Researcher: The binder covers a helix and neighbouring loops on a putative two-component response regulator from Actinomycetes.

The target sequence is MRGVIPSGDVAGRDSKARMAFSSSSERPVVIADDQTVVREGLRSMLGLFDSLDVVGVASSAEDALALVAEQTPDVLLTDLRMPGIGGIEGIRRLVTSGAATRAVALTTYDDDATIVAALDAGAVGFLNKDADPTAIESALLSAAAVPS

The starting design, a 63-residue minibinder, is NRLFERFLRVLDRLTDNPEYRLAFAKIFYETAQGFPGDDEETFRRIASIVRRKFWRWVRRAAQ

The two are predicted to dock like this:
């Protein structure tokens, strides 16, 4: 994609974010979490990063998959413990669909078995919600750079 | 001041929720007291602290 290098481009990103023609290098992200305060808080907090574009939010994995199909984000940031099919099955369906979108899990207090299941389903990253916002940003940018 | 007014304009695009807007504004205002400059680097440093403190506030509200 052709880009423009405007003054005031996002600073502080590594060389990967400054690839050729990457002048408007916002990476589109969809967020999935069933807790309203977390979902809307992530949207607002991540919206302060110049490197990210939160293009949609969902309260279930099913709705997240529909948004991914519609918006084709680079990354899906998903909680694992949601009603319905849940985050692990959501990741599995995303990966088996052949979508270019990459999944990063952001969750709290999960045991090792849950973390392993998310990675086996195809998540390319996992973070505890205690992570610093910069670590969340870095994980999303790294996921966006994973070759399909 | 100039940084705070700039941040309020950012907030207009960031959230419509009055409680979130107030939390962001309060955190920014308090954090900015520790920074004497008004340049882009200063704004970014304040914003980094604001993201961290706001995310902590969200996580506490979710518990």

What is that surface like?

Modeller: The target helix presents Val37, Glu40, Gly41, Ser44, Met45 and Leu48, a largely nonpolar stripe beside Lys129, Asp130 and Pro133. All three binder helices reach the target. Every structure and binding effect here is a computed prediction, not a measurement.

Researcher: The first trial is p.Phe7Glu. Phe7, in binder helix 1, only grazes target Leu48. Which way would binding move?

Modeller: Sharply downward, most likely, and no reliable pose emerges. So faint a contact hardly explains that. The ring may support the binder's own core, where a charge would be costly.

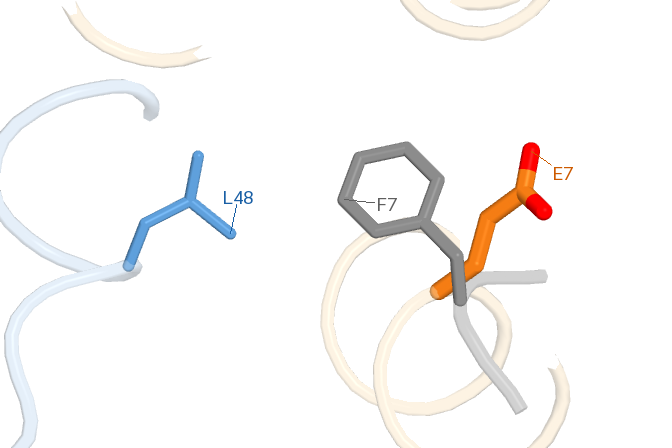
The p.Phe7Glu variant laid onto the earlier pose near Leu48, with the old side chain gray, the new one orange and target residues blue. Each close-up shows one of several predicted models, with close polar atoms joined by dashes; the text follows the consensus of the predictions, so the two can differ.

Researcher: Tyr20, in binder helix 2, rests on target Val37 and Glu40 and hydrogen-bonds to the Val37 backbone. Is p.Tyr20Leu an upgrade or a downgrade?

Modeller: A predicted upgrade, making it the incumbent, the best design so far. Leu20 keeps only Glu40. Binder Trp55 gains a hydrogen bond to the backbone of target Ala131, while binder Val58 leaves target Gly41. Tyrosine's hydrogen bond seems dispensable, and the gain may come from the interface resettling.

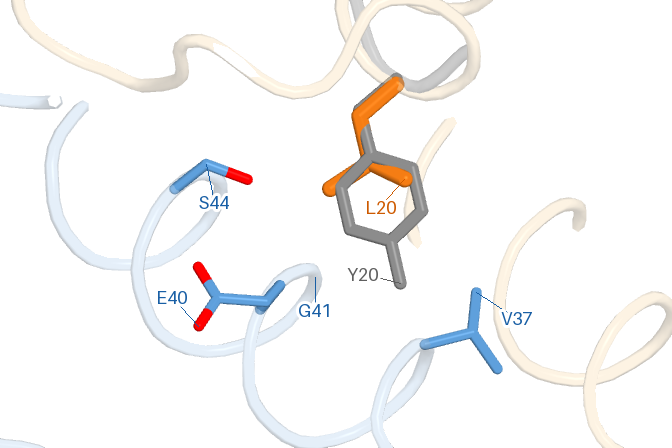
The p.Tyr20Leu site with target Val37, Glu40, Gly41 and Ser44, the old binder laid onto the new pose.

Researcher: Binder Asn1 has no lasting target contact, while Leu14, in helix 1, lies against target Ser44, Gly47 and Leu48. Does binding rise after p.Asn1Asp/p.Leu14Val?

Modeller: No, it is predicted to fall steeply. Asp1 stays clear of the target. Val14 touches Ser44 and makes backbone hydrogen bonds to target Arg43 and Ser44, but loses Gly47 and Leu48. Valine's shorter reach is the likelier cause, though the pair is not separated.

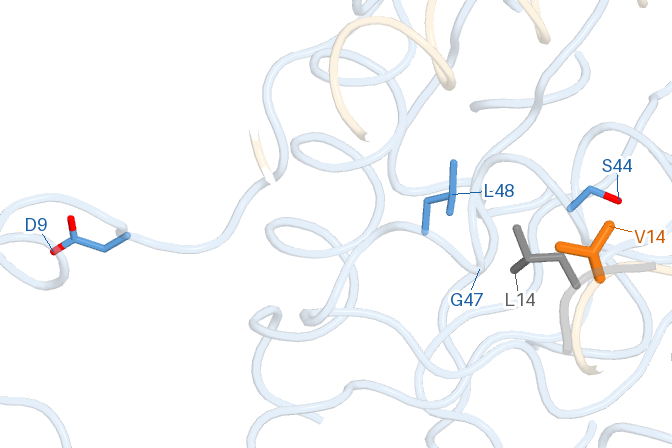
The p.Leu14Val site with target Asp9, Ser44, Gly47 and Leu48.

Researcher: On the binder, loop residue Thr15 meets target Ser44 and Leu20 meets Glu40. In helix 3, Trp57 brushes target Val37, and Ala62 makes a backbone hydrogen bond to Gln35. Does p.Thr15Asp/p.Leu20His/p.Trp57Ala/p.Ala62Val loosen the hold?

Modeller: Yes, the predicted hold is greatly reduced, with no dependable pose to inspect. Removing tryptophan might unsettle the fold, or aspartate might repel target Glu40, but no substitution can be singled out.

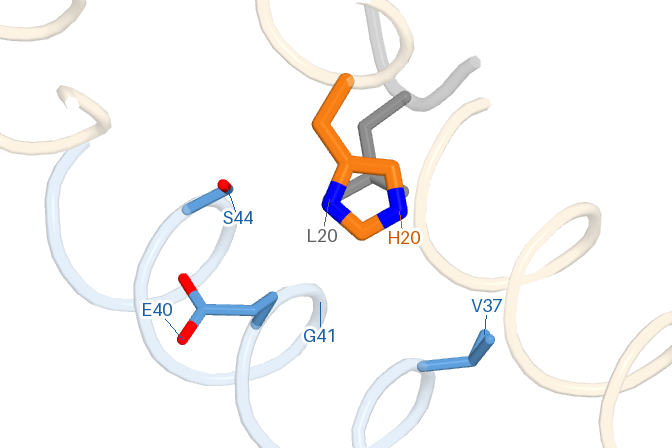
The p.Leu20His site with target Val37, Glu40, Gly41 and Ser44.

Researcher: Binder Leu14 spans target Ser44, Gly47 and Leu48, with Thr15 also on Ser44. Where would p.Leu14Ala/p.Thr15Ile send binding?

Modeller: Far downward, by prediction. Ala14 hardly reaches Ser44, Ile15 finds no stable partner, and the pose shifts, taking binder Phe24 off Ser44 and Arg52 off target Pro133. Leucine's bulk may anchor this edge, though the threonine could matter too.

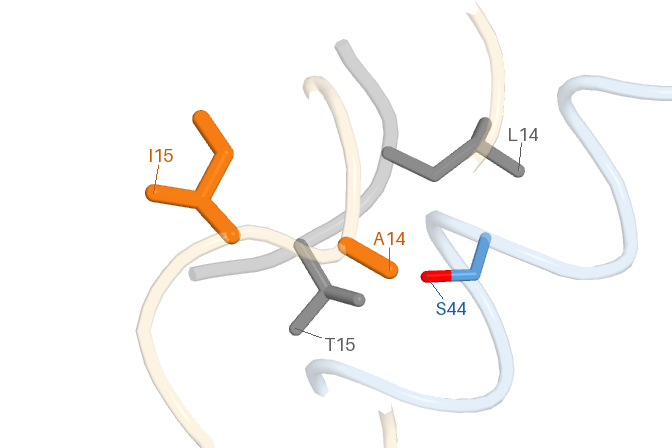
The p.Leu14Ala/p.Thr15Ile sites with target Ser44, the old binder laid onto the new pose.

Researcher: Binder Phe7 skims target Leu48, and Leu11 has no persistent contact. In helix 3, Arg52 rests on target Pro133, while Arg59 lies along Lys129 and salt-bridges Asp130. Is p.Phe7Ile/p.Leu11Met/p.Arg52Met/p.Arg59Lys a step up or down?

Modeller: A large predicted step down. Ile7 and Met11 stay off the target, Met52 only grazes Pro133, and Lys59 trades the salt bridge for a hydrogen bond to the Lys129 backbone. The binder shifts, pulling Leu14 from target Gly47 and Leu48. Altered packing within the binder is one possible cause.

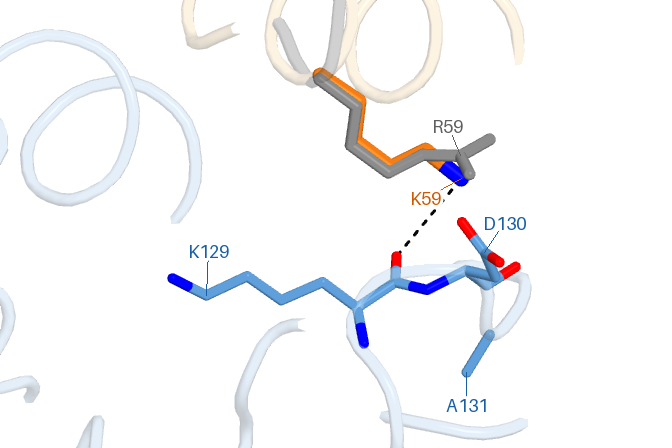
The p.Arg59Lys site with target Lys129, Asp130 and Ala131.

Researcher: Arg44, in binder helix 3, has no consistent target partner. Does p.Arg44Gln raise binding?

Modeller: No, predicted binding stays about flat, and the incumbent stands. Gln44 just brushes target Asp50, so this peripheral charge seems to matter little.

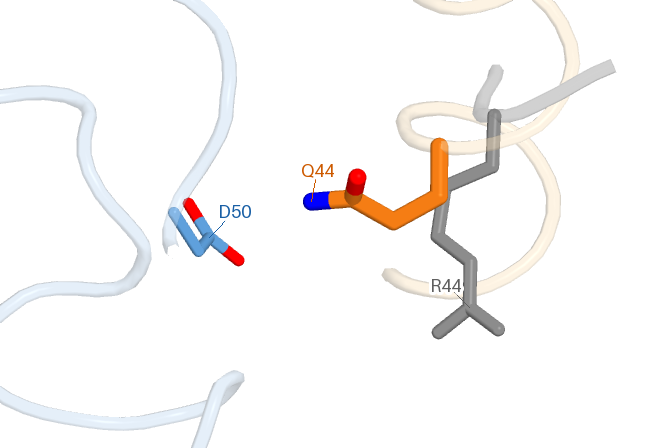
The p.Arg44Gln site with target Asp50.

Researcher: Binder Leu20 touches target Glu40, Phe24 covers Ser44 and Leu48, Arg59 contacts Lys129 and salt-bridges Asp130, and Ala61 skims Val37. Does p.Leu20Phe/p.Phe24Leu/p.Arg59Leu/p.Ala61Lys weaken the hold?

Modeller: No, the modelled hold becomes firmer, and this is the new incumbent. Phe20 spreads over Val37, Glu40 and Gly41, while Leu24 only grazes Leu48. Leu59 keeps Lys129 and Asp130 without a salt bridge, and Lys61 rests on Val37. Binder Trp55 loses its Ala131 bond but, like Val58, now meets target Gly41. Glycine has no side chain, so it leaves a hollow that bulky neighbours can fill. That may explain the gain, but the credit belongs to the set.

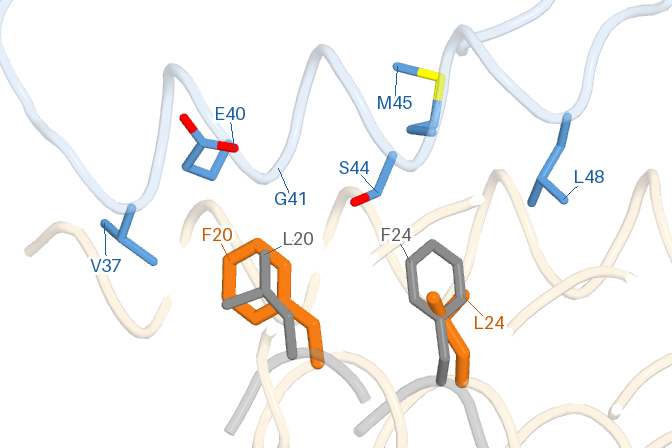
The p.Leu20Phe/p.Phe24Leu sites with target Val37, Glu40, Gly41, Ser44, Met45 and Leu48.

Researcher: Binder Phe20 covers target Val37, Glu40 and Gly41, and Phe54, in helix 3, covers Gly41, Ser44 and Met45. Leu59 meets target Lys129 and Asp130, and Lys61 meets Val37. Which way would p.Phe20Val/p.Phe54Leu/p.Leu59Glu/p.Lys61Arg move binding?

Modeller: Strongly downward, most likely. Val20 keeps only Glu40, and Leu54 keeps Ser44 and Met45. Glu59 sits against the like-charged Asp130, while Arg61 stays on Val37. Binder positions 20, 54, 55 and 58 all lose Gly41. Uncovering that hollow and pairing acids may both hurt, despite new polar contacts elsewhere.

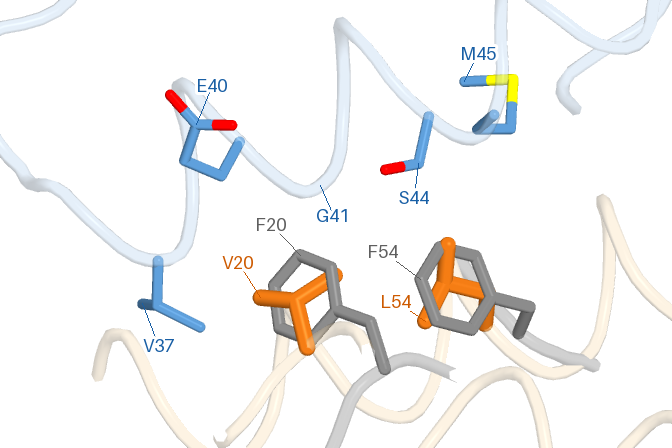
The p.Phe20Val/p.Phe54Leu sites with target Val37, Glu40, Gly41, Ser44 and Met45.

Researcher: Neither Arg45 nor Ala47, in binder helix 3, holds a target contact. Is p.Arg45Glu/p.Ala47Leu an upgrade or a downgrade?

Modeller: An upgrade in the predictions, and it becomes the incumbent. Neither new residue engages the target, so contacts don't explain it. Leucine might steady the fold, or glutamate might ease repulsion along an arginine-rich helix.

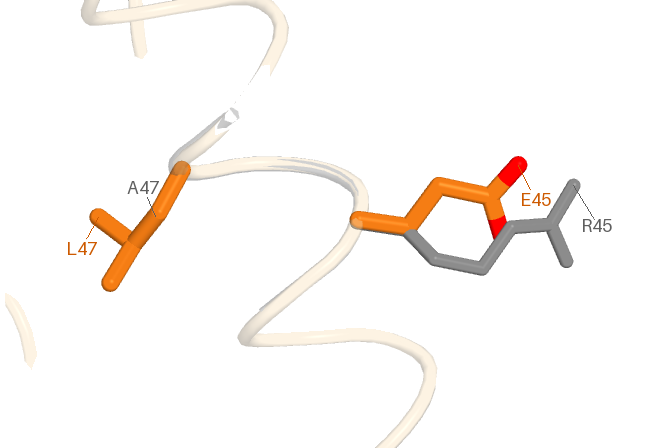
The p.Arg45Glu/p.Ala47Leu sites, with no target residue near enough to draw.

Researcher: Binder Leu14 lies on target Ser44, Gly47 and Leu48, and Val58, in helix 3, on Val37 and Gly41. Does binding increase with p.Leu14Ser/p.Val58Phe?

Modeller: No, a large fall is expected. Ser14 loses Leu48. Phe58 adds target Val38, but binder Phe20 comes off Val37, Arg51 off Met45 and Arg52 off Pro133. The new ring may crowd the interface, and once again a smaller residue at 14 accompanies a loss.

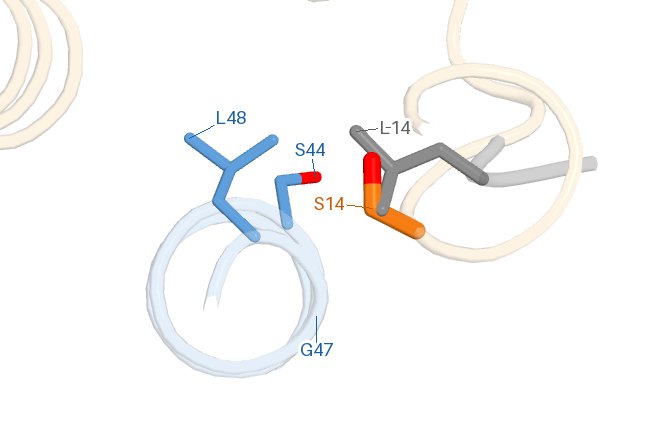
The p.Leu14Ser site with target Ser44, Gly47 and Leu48.

Researcher: Val10, in binder helix 1, lightly touches target Leu48. Does p.Val10Thr reduce the hold?

Modeller: No, the predicted hold is essentially unaffected, so the incumbent stays. Thr10 keeps that light touch, presumably because it is shaped like valine and the rim tolerates a hydroxyl.

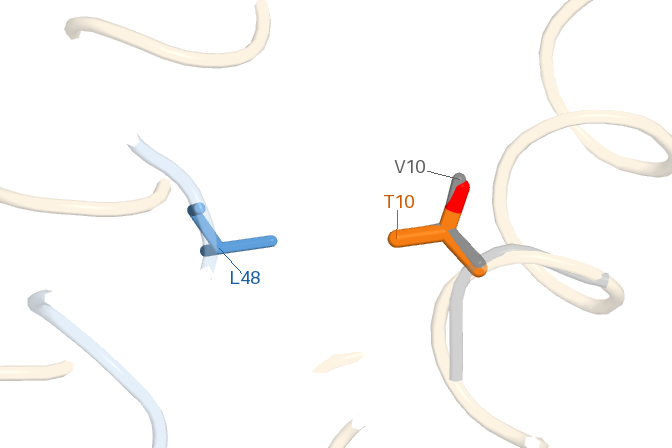
The p.Val10Thr site with target Leu48.

Researcher: Binder Phe20 sits over target Val37, Glu40 and Gly41. Where would p.Phe20Met take binding?

Modeller: Probably nowhere; the prediction is about level, and phenylalanine stays. Met20 reaches the same residues, although binder Trp55 leaves Gly41. A flexible nonpolar chain can apparently stand in for the ring.

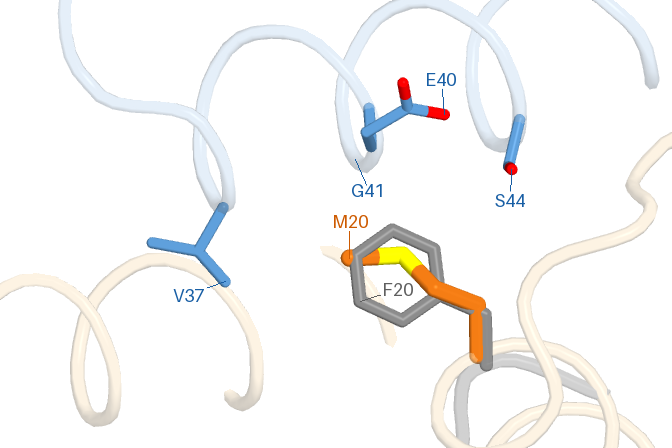
The p.Phe20Met site with target Val37, Glu40, Gly41 and Ser44.

Researcher: Binder Leu24 skims target Ser44 and Leu48, while Phe43, in helix 3, has no regular target contact. Is p.Leu24Phe/p.Phe43Tyr better or worse?

Modeller: Neither; it is a predicted sideways move and is not kept. Phe24 presses more fully on Ser44 and Leu48, Tyr43 stays clear, and binder Arg51 loses a hydrogen bond to the Leu48 backbone. These effects may cancel, or each may be minor.

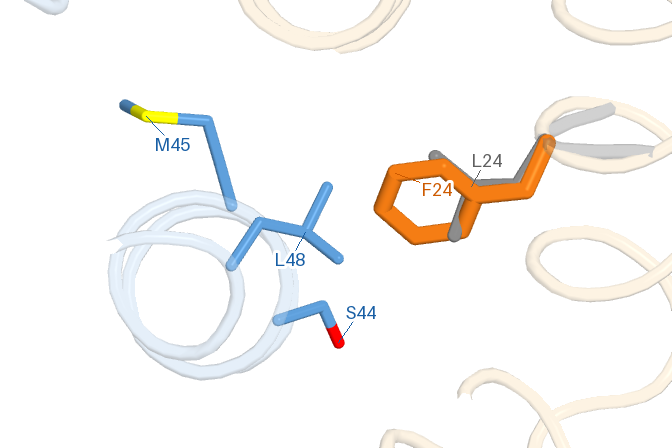
The p.Leu24Phe site with target Ser44, Met45 and Leu48, the old binder laid onto the new pose.

Researcher: Binder Arg52 now salt-bridges target Asp132 and rests on Pro133. Does binding rise after p.Arg52Lys?

Modeller: No, computed binding stays about the same, and arginine remains. Lys52 preserves both interactions, suggesting that either long, positive side chain will serve.

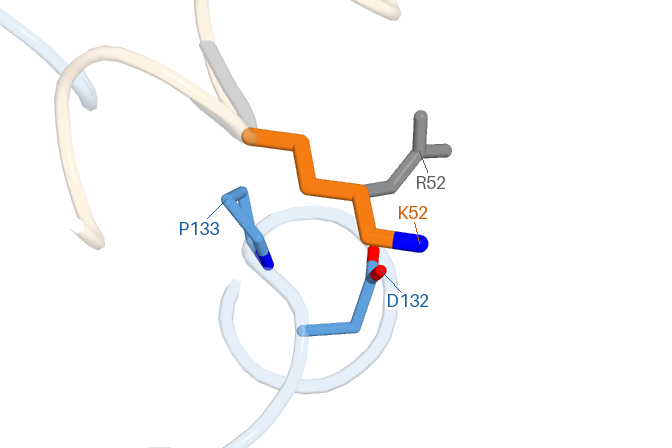
The p.Arg52Lys site with target Asp132 and Pro133, the old binder laid onto the new pose.

Researcher: With binder Phe20 still on target Val37, Glu40 and Gly41, does p.Phe20His weaken the hold?

Modeller: No, the modelled hold hardly changes, and the incumbent stands. His20 touches Glu40 and Ser44 and hydrogen-bonds to the latter, perhaps offsetting the lost packing. So histidine is unlikely to explain the fourth trial's loss alone, although its neighbours differed there.

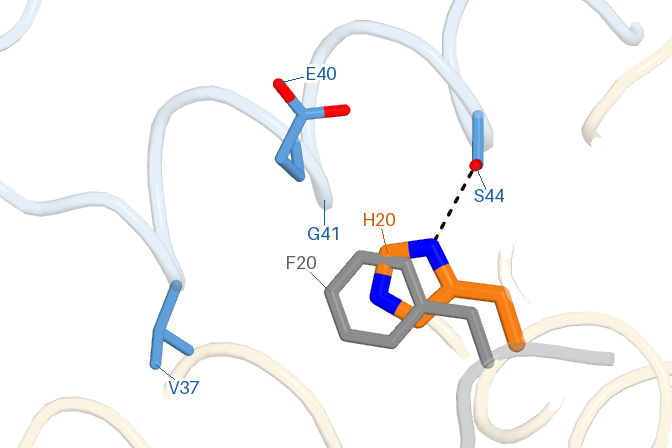
The p.Phe20His site with target Val37, Glu40, Gly41 and Ser44.

Researcher: Arg51, in binder helix 3, lies across target Met45, Leu48, Phe49 and Pro133 and hydrogen-bonds to the Leu48 backbone. Which way would p.Arg51Tyr move binding?

Modeller: Steeply downward, by prediction. Tyr51 keeps the hydrogen bond and the other partners but loses Met45. Arginine's flexible stem may fit this nonpolar patch better than a rigid ring, and its charge may also matter.

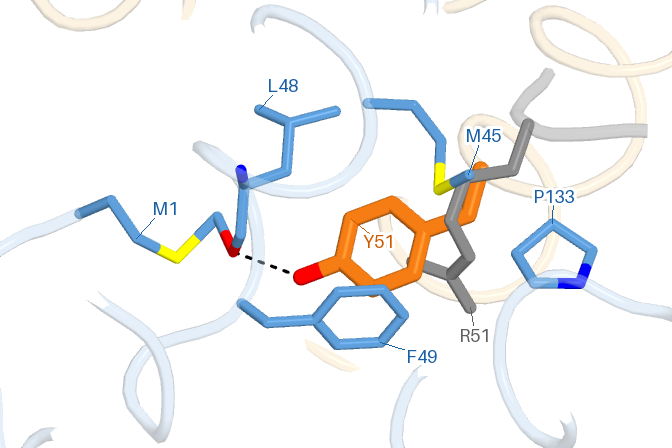
The p.Arg51Tyr site with target Met1, Met45, Leu48, Phe49 and Pro133.

Researcher: Which design is best overall?

Modeller: The incumbent from the tenth trial, carrying p.Tyr20Phe/p.Phe24Leu/p.Arg45Glu/p.Ala47Leu/p.Arg59Leu/p.Ala61Lys. It is predicted to bind far better than the start, with a confidently modelled interface.

Its sequence is NRLFERFLRVLDRLTDNPEFRLALAKIFYETAQGFPGDDEETFREILSIVRRKFWRWVLRKAQ

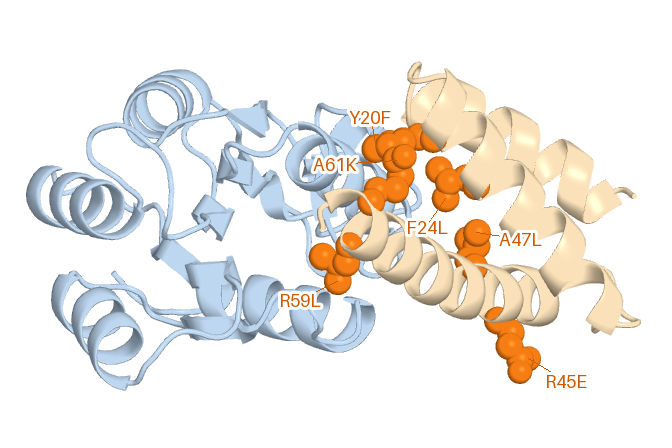
The whole final complex, with the target pale blue, the binder pale orange and side chains that differ from the start as orange spheres.

Researcher: What does this target want from a binder?

Modeller: The predictions favor nonpolar cover over target Val37, Gly41 and Met45, supplied by binder Phe54, Trp55 and Val58, with Trp55 also bonding to the Lys129 backbone. They favor binder Leu14 against target Leu48, and Arg51 reaching Met45. Binder position 20 accepts phenylalanine, methionine or histidine, position 52 takes arginine or lysine beside target Asp132, and position 59 can manage without a salt bridge. Away from the interface, Glu45 and Leu47 are favored as a pair.

The clearest things to avoid are glutamate at binder position 7 and tyrosine at 51. Smaller residues at 14 or 54, valine at 20, phenylalanine at 58 and an acid at 59 also look unfavorable, though each appears only alongside other substitutions.